Sequence variants of a nanobody against the FR47-like protein of Pseudosporangium ferrugineum

The target is the FR47-like protein from Pseudosporangium ferrugineum, and the binder is a nanobody of 123 residues. Both are numbered sequentially along the chains shown.

Target sequence: MPSPSPRRAAVTSFPGYVAVAADVDRGWLDSWTGDGGLGAPLSPSFLCALEEILRLEAGSIDAVVLAPPLDGDPPMELTPLDAGTHPRLVRARRYRTGVRAWSCGPAILVIGRGLAGRWEVAVEVDEPARNRGLGRSLARAARHLVPDGRPLWAQVAPGNAASLRAFLAAGYTPVGAEVLLLPREFPGAVAAVP

Starting nanobody sequence: QVQLVESGGGLAKPGGSLRLSCVATGTNFRILDAGWYRQAPGKDRELVAEITSSGDTIYADSVKGRFTISRDDAKNAVYLQMSDLKSEDTAVYYCNILVEKYSRRRTRPSEYWGQGTRVTVSS

Predicted structure:
Amino acid sequence: MPSPSPRRAAVTSFPGYVAVAADVDRGWLDSWTGDGGLGAPLSPSFLCALEEILRLEAGSIDAVVLAPPLDGDPPMELTPLDAGTHPRLVRARRYRTGVRAWSCGPAILVIGRGLAGRWEVAVEVDEPARNRGLGRSLARAARHLVPDGRPLWAQVAPGNAASLRAFLAAGYTPVGAEVLLLPREFPGAVAAVP
Amino acid sequence: QVQLVESGGGLAKPGGSLRLSCVATGTNFRILDAGWYRQAPGKDRELVAEITSSGDTIYADSVKGRFTISRDDAKNAVYLQMSDLKSEDTAVYYCNILVEKYSRRRTRPSEYWGQGTRVTVSS
């Protein structure tokens, strides 16, 4: 039996606007609004209903930040990661296309095309090197590297105040919150070993 | 300036094969990542296959084992070999490439899309 085709969905809440990127019947979605608007798009009850109808699993509800591009070369040295075996590259390529990555000492910068064609950035700094401004510097450098000088998006996990501060300091602006819904793992499968 | 030429589409019967080609022309560039996407009438454009600059490949589940993406960097070409075609494969297929253009200090890539080539699978 072939594996089911992977499907992805997202709910993004902006001030005054909600985007639902999901393969659902419009009538079903309207039944949740009652009067022409989805009032609580990231509510537990709505997200649970989406999980059931789509057979997907909701992840964390992340803060969404966005920055305009910067011209010129990045103001720091970045070493391209060409090998596809780095765990962050493998993870990024699972759900993104056009993925490029760089290292800078103990830190990794990843840019990829996500759902709805947005260019997205992720920055990871190894624990011993955190709090040296490297995350901020990488988040700013990424603004020089986005294809065709387009806006650059990032999602920040709830409770990760350090990462959020780094993005804000790098010129990113909060624009909303978002949850991704992704395919569930097989029952009994070991997804990770600690 | 980079230009894409797509070819190899057309009509096929179920179980048949087609080979799509996408050739990039221009000067002072190299292809980073490349891929094939498809769009059936009334549906969203979806990924079919991607090949990275290092040669790693990624396939949509619906085409795994039937389609093969490849690249020839000497010719600046990207190919999609489609085998065991099904009626569900009927769509317009688009080549997508990210290119790195060599000019002065810029390292920001450019994204190019083909105009599309139709594939029809019918008995």

All structures, contacts and effects on binding described here are computed with a structure prediction model, and none has been confirmed by experiment.

The first variant carries two mutations in CDR3, the nanobody's third binding loop: Arg105 to Asp and Pro109 to Tyr. Predicted affinity is essentially unchanged, so the starting design remains the running best. In that design the binder's Arg105 lies against the target's Asp73, a contact that Asp105 does not replace. Pro109 rests on the target's Arg100 and Pro147, whereas Tyr109 covers Leu145 and Pro147 and keeps the backbone pairing with Asp148. The pose also shifts: the binder's Leu98 exchanges Gly98 and Trp119 for Arg100, and the salt bridge to the target's Asp71 passes from Arg108 to Arg106. Gains and losses seem to cancel, but the pair does not show what each mutation contributes.

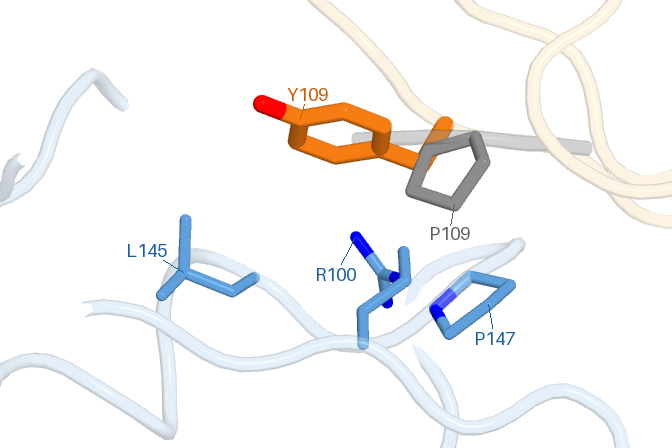
Close-up of Pro109 to Tyr, with the old side chain in gray, the new one in orange, and the target's Arg100, Leu145 and Pro147 in blue. In every panel, a dashed line is a polar contact in that particular model; the description keeps to bonds found in a majority of the models.

The next variant combines Ser54 to Lys, in the second binding loop (CDR2), with Pro109 to Lys in CDR3. It is predicted to diminish binding severely, and the running best stands. Before the change, Ser54 has only slight contact with the target's Asp82, while Pro109 lies against Arg100 and Pro147. The model finds no reliable placement for the variant, so no new contacts can be read. Lys109 would put a positive charge where a nonpolar residue had sat beside the target's Arg100, which may be part of the problem. The contribution of Lys54 cannot be separated from it.

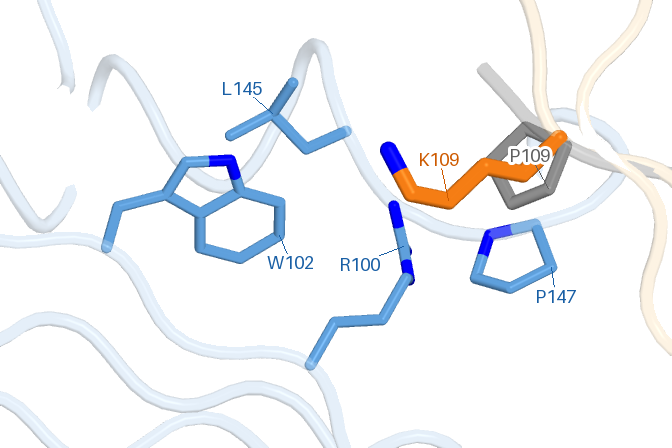
Close-up of Pro109 to Lys, with the variant laid onto the earlier design's pose, beside the target's Arg100, Trp102, Leu145 and Pro147.

Two further CDR3 mutations, Leu98 to Gln and Arg108 to Asn, are then tried together on the starting design. The variant is far inferior by the score and is not kept. Leu98 had nestled against the target's Gly98, Trp119 and Pro147. Arg108 had been one of the busiest residues in the interface: its side chain hydrogen-bonds to the backbone of Leu70, Arg143, His144 and Val146, forms a salt bridge with Asp71, and lies along the stretch from Val146 to Gly149. Again the variant has no dependable pose. Asn108 is shorter and uncharged, so it could not restore the salt bridge, and Gln98 puts a polar group where a nonpolar one had been. Either change could account for the loss.

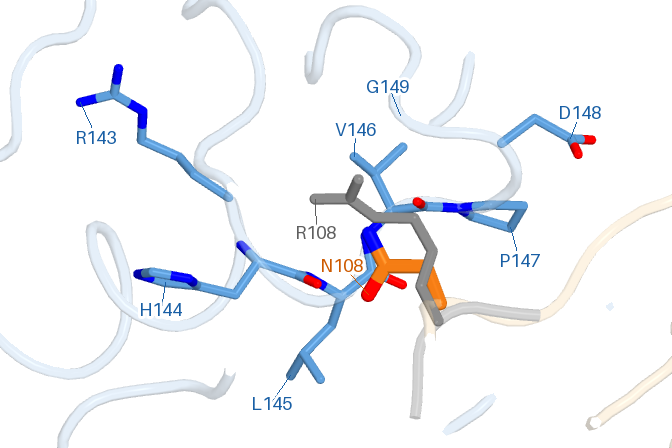
Close-up of Arg108 to Asn, with the variant laid onto the earlier design's pose, near the target's residues from Arg143 to Gly149.

The following variant joins Asp56 to Ser in CDR2 with Pro109 to Tyr in CDR3. The modelled interface improves, and this variant becomes the running best. Asp56 had made little contact with the target's Gly84, while Ser56 settles against it. Tyr109 reaches the target's Arg100, Leu145 and Pro147 and preserves the backbone pairing with Asp148. Elsewhere, the binder's Ser54 gains a hydrogen bond to Asp82 and Leu98 reaches Arg100, but Leu98 leaves Gly98, and Arg108 loses both its salt bridge to Asp71 and its contact with Val146. The larger aromatic surface at position 109 may help. Even so, the benefit belongs to the pair, since the same Tyr brought no net gain alongside Asp105.

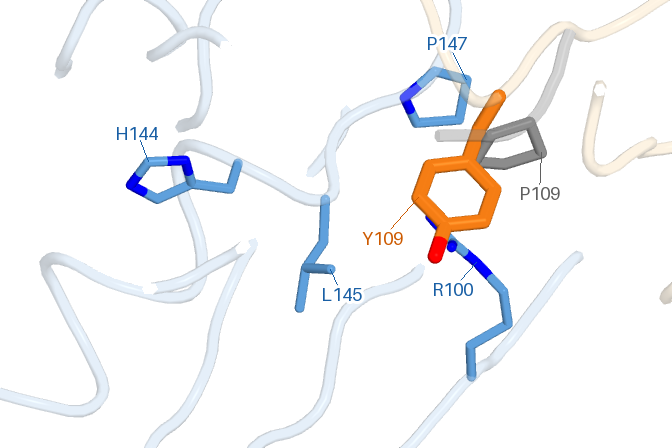
Close-up of Pro109 to Tyr, with the target's Arg100, His144, Leu145 and Pro147.

A single CDR3 mutation, Leu98 to Ile, comes next. Predicted affinity is higher, and the variant is carried forward. In the running best, Leu98 touches the target's Arg100 and Pro147. Ile98 keeps Arg100, gives up Pro147, and gains Gly98 and the aromatic Trp119. In CDR2, Ser53 picks up a hydrogen bond to Asp82 while Ser56 lets go of Gly84. Leucine and isoleucine are equally nonpolar and equal in size, so the advantage probably lies in shape: isoleucine branches closer to the backbone, which may suit the surface formed by Gly98 and Trp119. With only one mutation made, the effect can be assigned to this position.

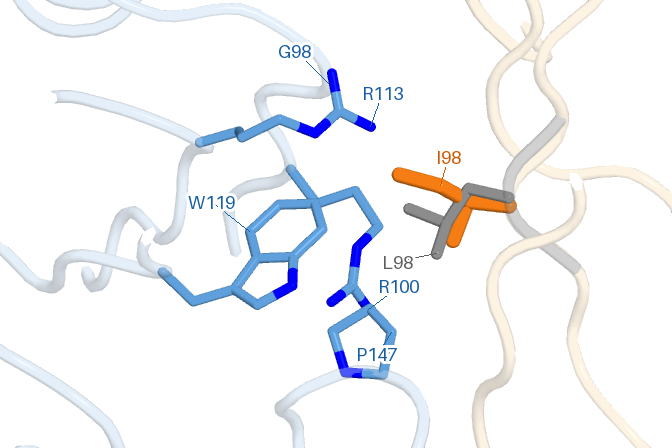
Close-up of Leu98 to Ile, with the target's Gly98, Arg100, Arg113, Trp119 and Pro147.

Two neighboring CDR2 positions then change together: Ser56 to Gly and Thr57 to Ser. The score hardly moves, and the running best is retained. Ser56 had made only light contact with the target's Asp82, Ala83 and Gly84, and Gly56, having no side chain, makes none that lasts. Position 57 has no steady partner on the target before or after the change. So little is at stake at these two sites that a flat result is unsurprising.

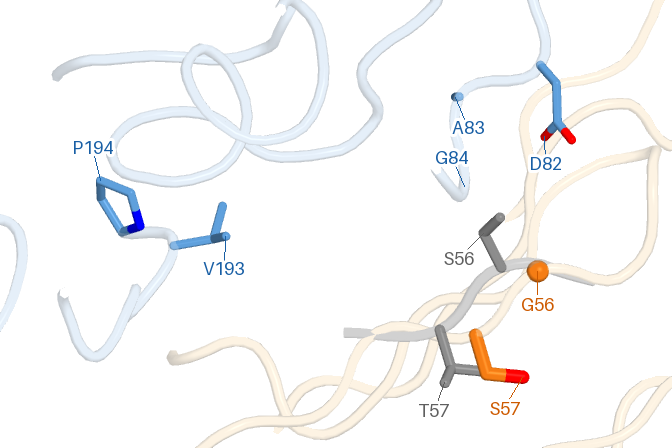
Close-up of Ser56 to Gly and Thr57 to Ser, with the target's Asp82, Ala83, Gly84, Val193 and Pro194.

In CDR3, Arg106 to Lys is paired with Tyr109 to Leu. The modelled interface deteriorates, and the variant is set aside. Arg106 had formed a salt bridge with the target's Asp71 and a backbone pairing with Gly72; Lys106 makes neither, although it carries the same charge. Leu109 still lies against Leu145 and Pro147 and keeps its backbone bond to Asp148. As the pose shifts, Ile98 loses Gly98, and the hydrogen bond to Asp82 moves from the binder's Ser53 to Ser56. The lost salt bridge is the clearest deficit, but the exchange of an aromatic ring for leucine may also matter.

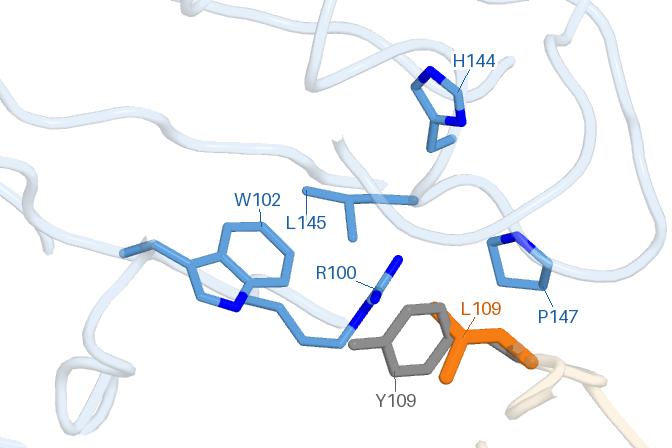
Close-up of Tyr109 to Leu, with the target's Arg100, Trp102, His144, Leu145 and Pro147.

Near the end of CDR3, Glu111 to Tyr is tested alone. It is predicted to diminish binding drastically, and the running best is unchanged. Glu111 forms a salt bridge with the target's Arg113, and its backbone hydrogen-bonds to Asp148, even though its own negative charge sits close to that acidic residue. Tyr111 has no confidently modelled position. Tyrosine carries no negative charge with which to answer Arg113, so the loss of this ion pair is the likeliest explanation. It evidently outweighs any relief from the crowding of like charges near Asp148.

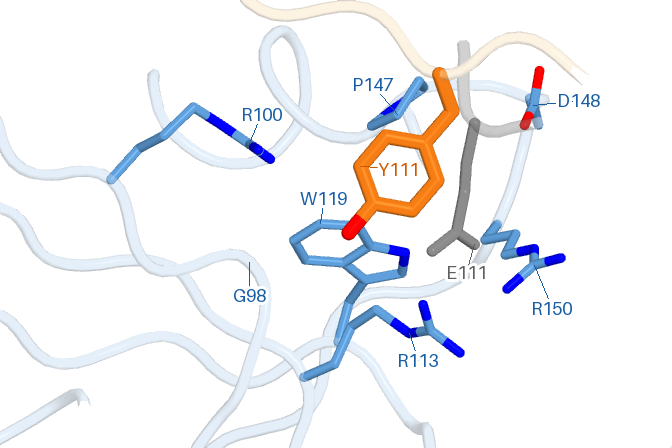
Close-up of Glu111 to Tyr, with the target's Gly98, Arg100, Arg113, Trp119, Pro147, Asp148 and Arg150.

Another double variant pairs Thr52 to Asp in CDR2 with Asn96 to Gln in CDR3. By the score it is far inferior, and it is dropped. Thr52 had hydrogen-bonded to the target's Asp82. Asp52 instead places a second negative charge beside that residue, although its side chain does bond to the backbone of Ala83. Asn96 had hydrogen-bonded to the target's Arg113, while the longer Gln96 only grazes Gly98. The framework contacts suffer as well: Tyr37 loses its hydrogen bonds to Thr97 and Arg113, and Leu47 leaves Thr97. New contacts from the binder's Asp33 to Arg100, Glu50 to Arg93 and Glu111 to Trp119 do not make up for this. Charge repulsion at Asp82 may contribute, but the two mutations cannot be told apart.

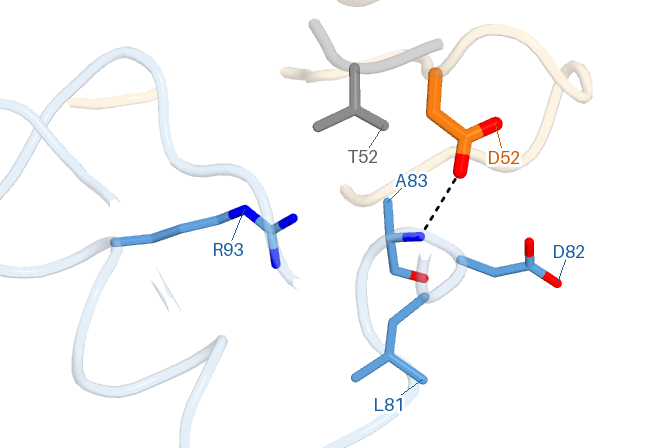
Close-up of Thr52 to Asp, with the target's Leu81, Asp82, Ala83 and Arg93.

Ile98 to Leu is next combined with Arg104 to Gly, both in CDR3. Predicted affinity is lower, and the running best stays. Leu98 returns to the target's Arg100 and Pro147, giving up the contacts that Ile98 had made with Gly98 and Trp119. Arg104 has no steady contact with the target, and neither does Gly104. The result mirrors the earlier gain from Leu98 to Ile, which makes position 98 the likelier source, though an effect of glycine on the loop itself cannot be excluded.

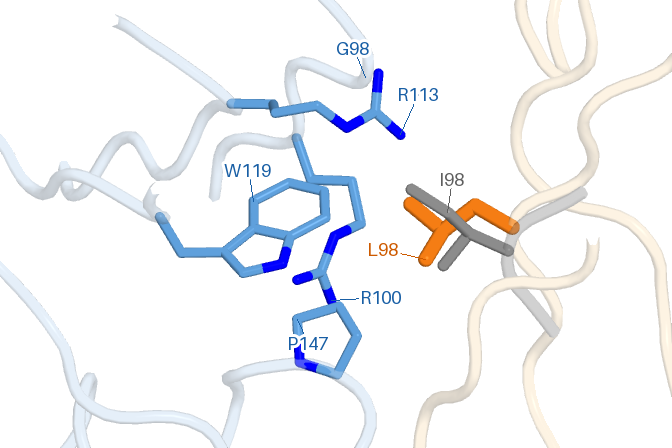
Close-up of Ile98 to Leu, with the target's Gly98, Arg100, Arg113, Trp119 and Pro147.

The first binding loop, CDR1, now changes through Asp33 to Val, together with Ser54 to Gly in CDR2. This variant is superior by the score and becomes the new running best. Asp33 had only brushed the target's Gly98 and Val99, whereas Val33 lies against Arg100. At position 54 the contacts run the other way: Ser54 had made several hydrogen bonds to the target's Asp82, and Gly54 barely meets it. Ser53 loses its bond to Asp82 too. The firmer contact from Val33 may more than repay these losses, but the contacts alone do not settle how the gain divides between the two mutations.

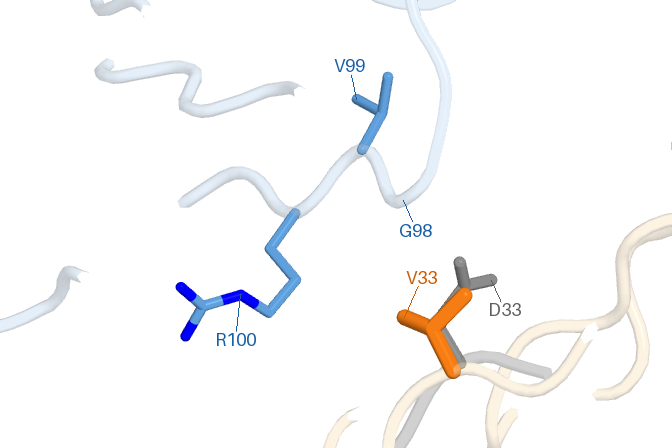
Close-up of Asp33 to Val, with the target's Gly98, Val99 and Arg100.

Two conservative mutations follow, Ile58 to Leu in CDR2 and Tyr109 to Phe in CDR3. The change in score is negligible, and the running best is kept. Ile58 and Leu58 both rest on the target's Arg93. Phe109 stays against Leu145, adds Pro147 and retains the backbone pairing with Asp148. Since Phe differs from Tyr only in lacking the hydroxyl, that group appears to matter little here; the ring is what the two residues share.

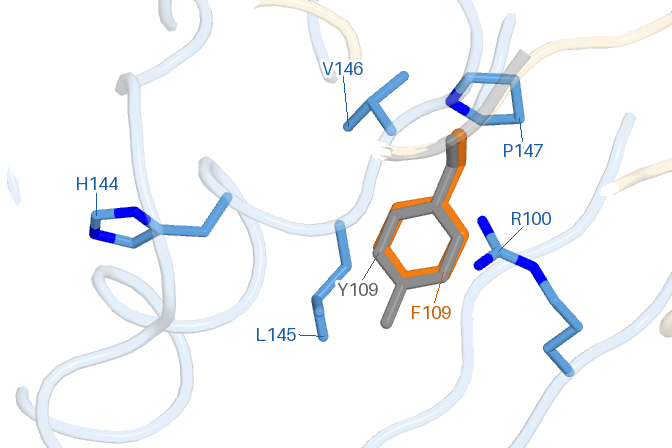
Close-up of Tyr109 to Phe, with the target's Arg100, His144, Leu145, Val146 and Pro147.

Ser53 to His in CDR2 is then joined with Tyr109 to Arg in CDR3. The modelled interface deteriorates sharply, and the variant is not adopted. Ser53 had no steady partner, and His53 finds only a faint contact with the target's Asp82. Arg109 keeps the backbone pairing with Asp148 and lies against Pro147, but its charge now sits close to the target's Arg100. The binder's Leu32 gains Arg100, while Thr107 loses Asp148 and Arg108 loses its salt bridge to Asp73. Repulsion between the two arginines is a plausible cause.

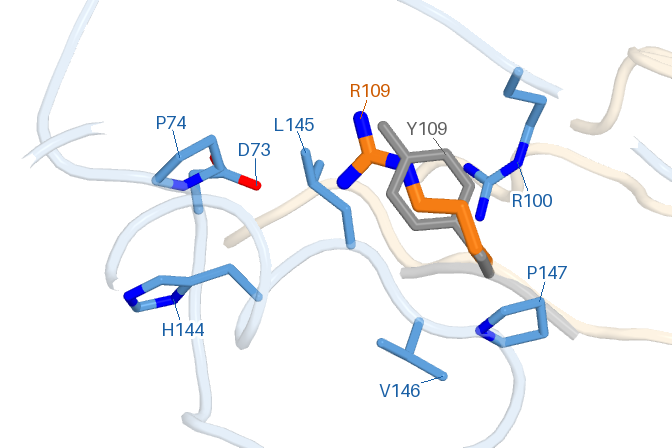
Close-up of Tyr109 to Arg, with the target's Asp73, Pro74, Arg100, His144, Leu145, Val146 and Pro147.

Ile98 to His and Arg106 to Asn, both in CDR3, make up the next variant. Predicted affinity is much lower, and the running best holds. Ile98 had filled the site formed by the target's Gly98, Arg100 and Trp119, and Arg106 had lain against Asp71. The model gives no trustworthy pose for the replacements. Histidine is more polar than isoleucine, and asparagine lacks arginine's charge for Asp71, so both may weaken the fit.

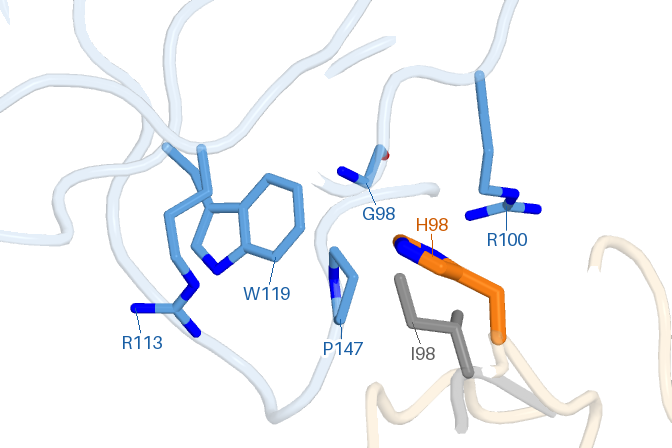
Close-up of Ile98 to His, with the target's Gly98, Arg100, Arg113, Trp119 and Pro147.

Leu32 to Phe in CDR1 is paired with Gly54 to Ile in CDR2. The variant is predicted to bind far less well and is discarded. Locally, both mutations add contact: Phe32 lies against the target's Arg100, which Leu32 had scarcely reached, and Ile54 meets Asp82. The losses are in CDR3, where Ile98 leaves Gly98, Thr107 leaves Asp148 and Arg108 gives up its salt bridge to Asp73. The added bulk may disturb how the loops settle together, though the contacts do not show which residue is responsible.

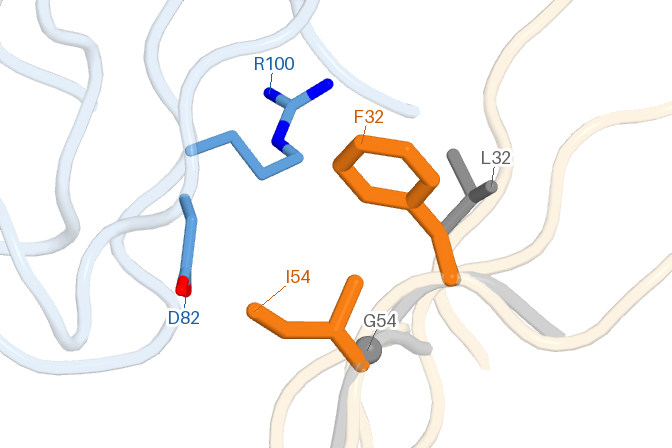
Close-up of Leu32 to Phe and Gly54 to Ile, with the target's Asp82 and Arg100.

Val33 to Ala in CDR1 is combined with Tyr109 to Leu in CDR3. The variant falls far below the running best and is rejected. Val33 had rested on the target's Arg100; the smaller Ala33 makes no steady contact. Leu109 touches Leu145, Val146 and Pro147 and keeps its backbone bond to Asp148. Ser56 gains contact with Asp82, but Ile98 loses both Gly98 and Arg100, and Thr107 loses Asp148. Alanine is probably too small to fill the place of valine, although the loss of the ring at 109 may add to the effect.

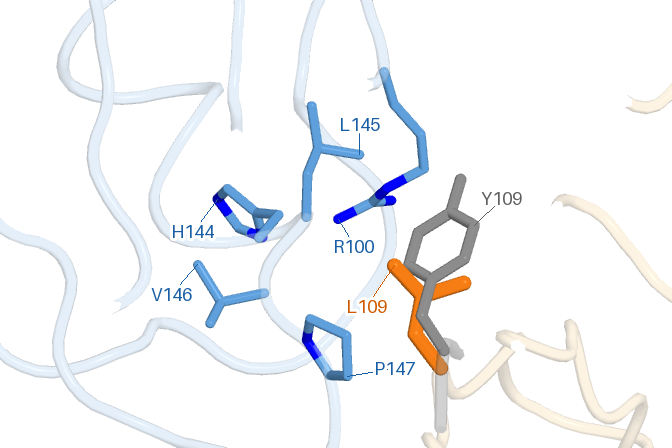
Close-up of Tyr109 to Leu, with the target's Arg100, His144, Leu145, Val146 and Pro147.

The overall best is therefore the variant that introduced Val33 and Gly54, which also carries Ser56, Ile98 and Tyr109 from earlier steps. Its predicted affinity is far higher than that of the starting design, and its modelled interface is confident.

Final nanobody sequence: QVQLVESGGGLAKPGGSLRLSCVATGTNFRILVAGWYRQAPGKDRELVAEITSGGSTIYADSVKGRFTISRDDAKNAVYLQMSDLKSEDTAVYYCNIIVEKYSRRRTRYSEYWGQGTRVTVSS

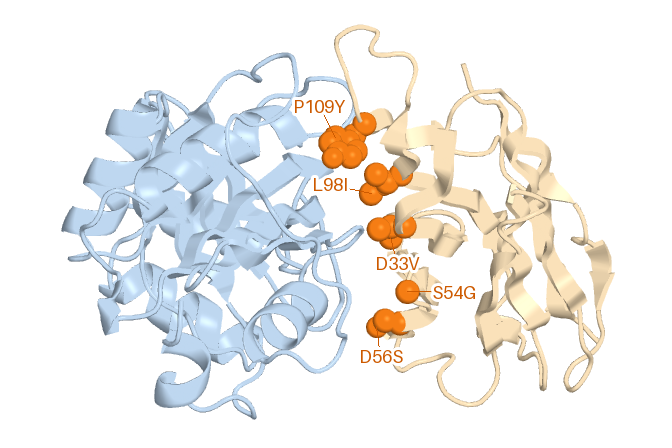
The whole final complex, with the target in pale blue, the binder in pale orange, and the side chains that differ from the start as orange spheres.

For this target, the predictions favor a binder whose CDR3 carries most of the interface. Position 98 calls for a nonpolar side chain, with Ile preferred to Leu, against the target's Gly98, Arg100 and Trp119; the variants with Gln or His there fare much worse. Position 109 favors an aromatic ring, Tyr or Phe, over Leu145, while Lys and Arg are best avoided near the target's Arg100. Leu at 109 appears only in weaker variants, always with a second mutation. Glu111 should stay acidic to pair with the target's Arg113, the clearest single requirement found. Arg106 and Arg108 suit the acidic patch of Asp71 and Asp73, though their replacements were only tested in pairs.

Around this core, Val33 is favored against Arg100, and Thr52 and Asn96 are best left as hydrogen-bonding partners of Asp82 and Arg113, with an added negative charge near Asp82 a likely hazard. Gly54 is compatible with the best design, whereas Lys or Ile there occurs only in much poorer pairs. Position 58 accepts Ile or Leu on Arg93, and positions 56 and 57 tolerate small residues. Tyr37, Leu47 and Glu50 also contact the target in the final model, but they were never varied, so their importance remains open.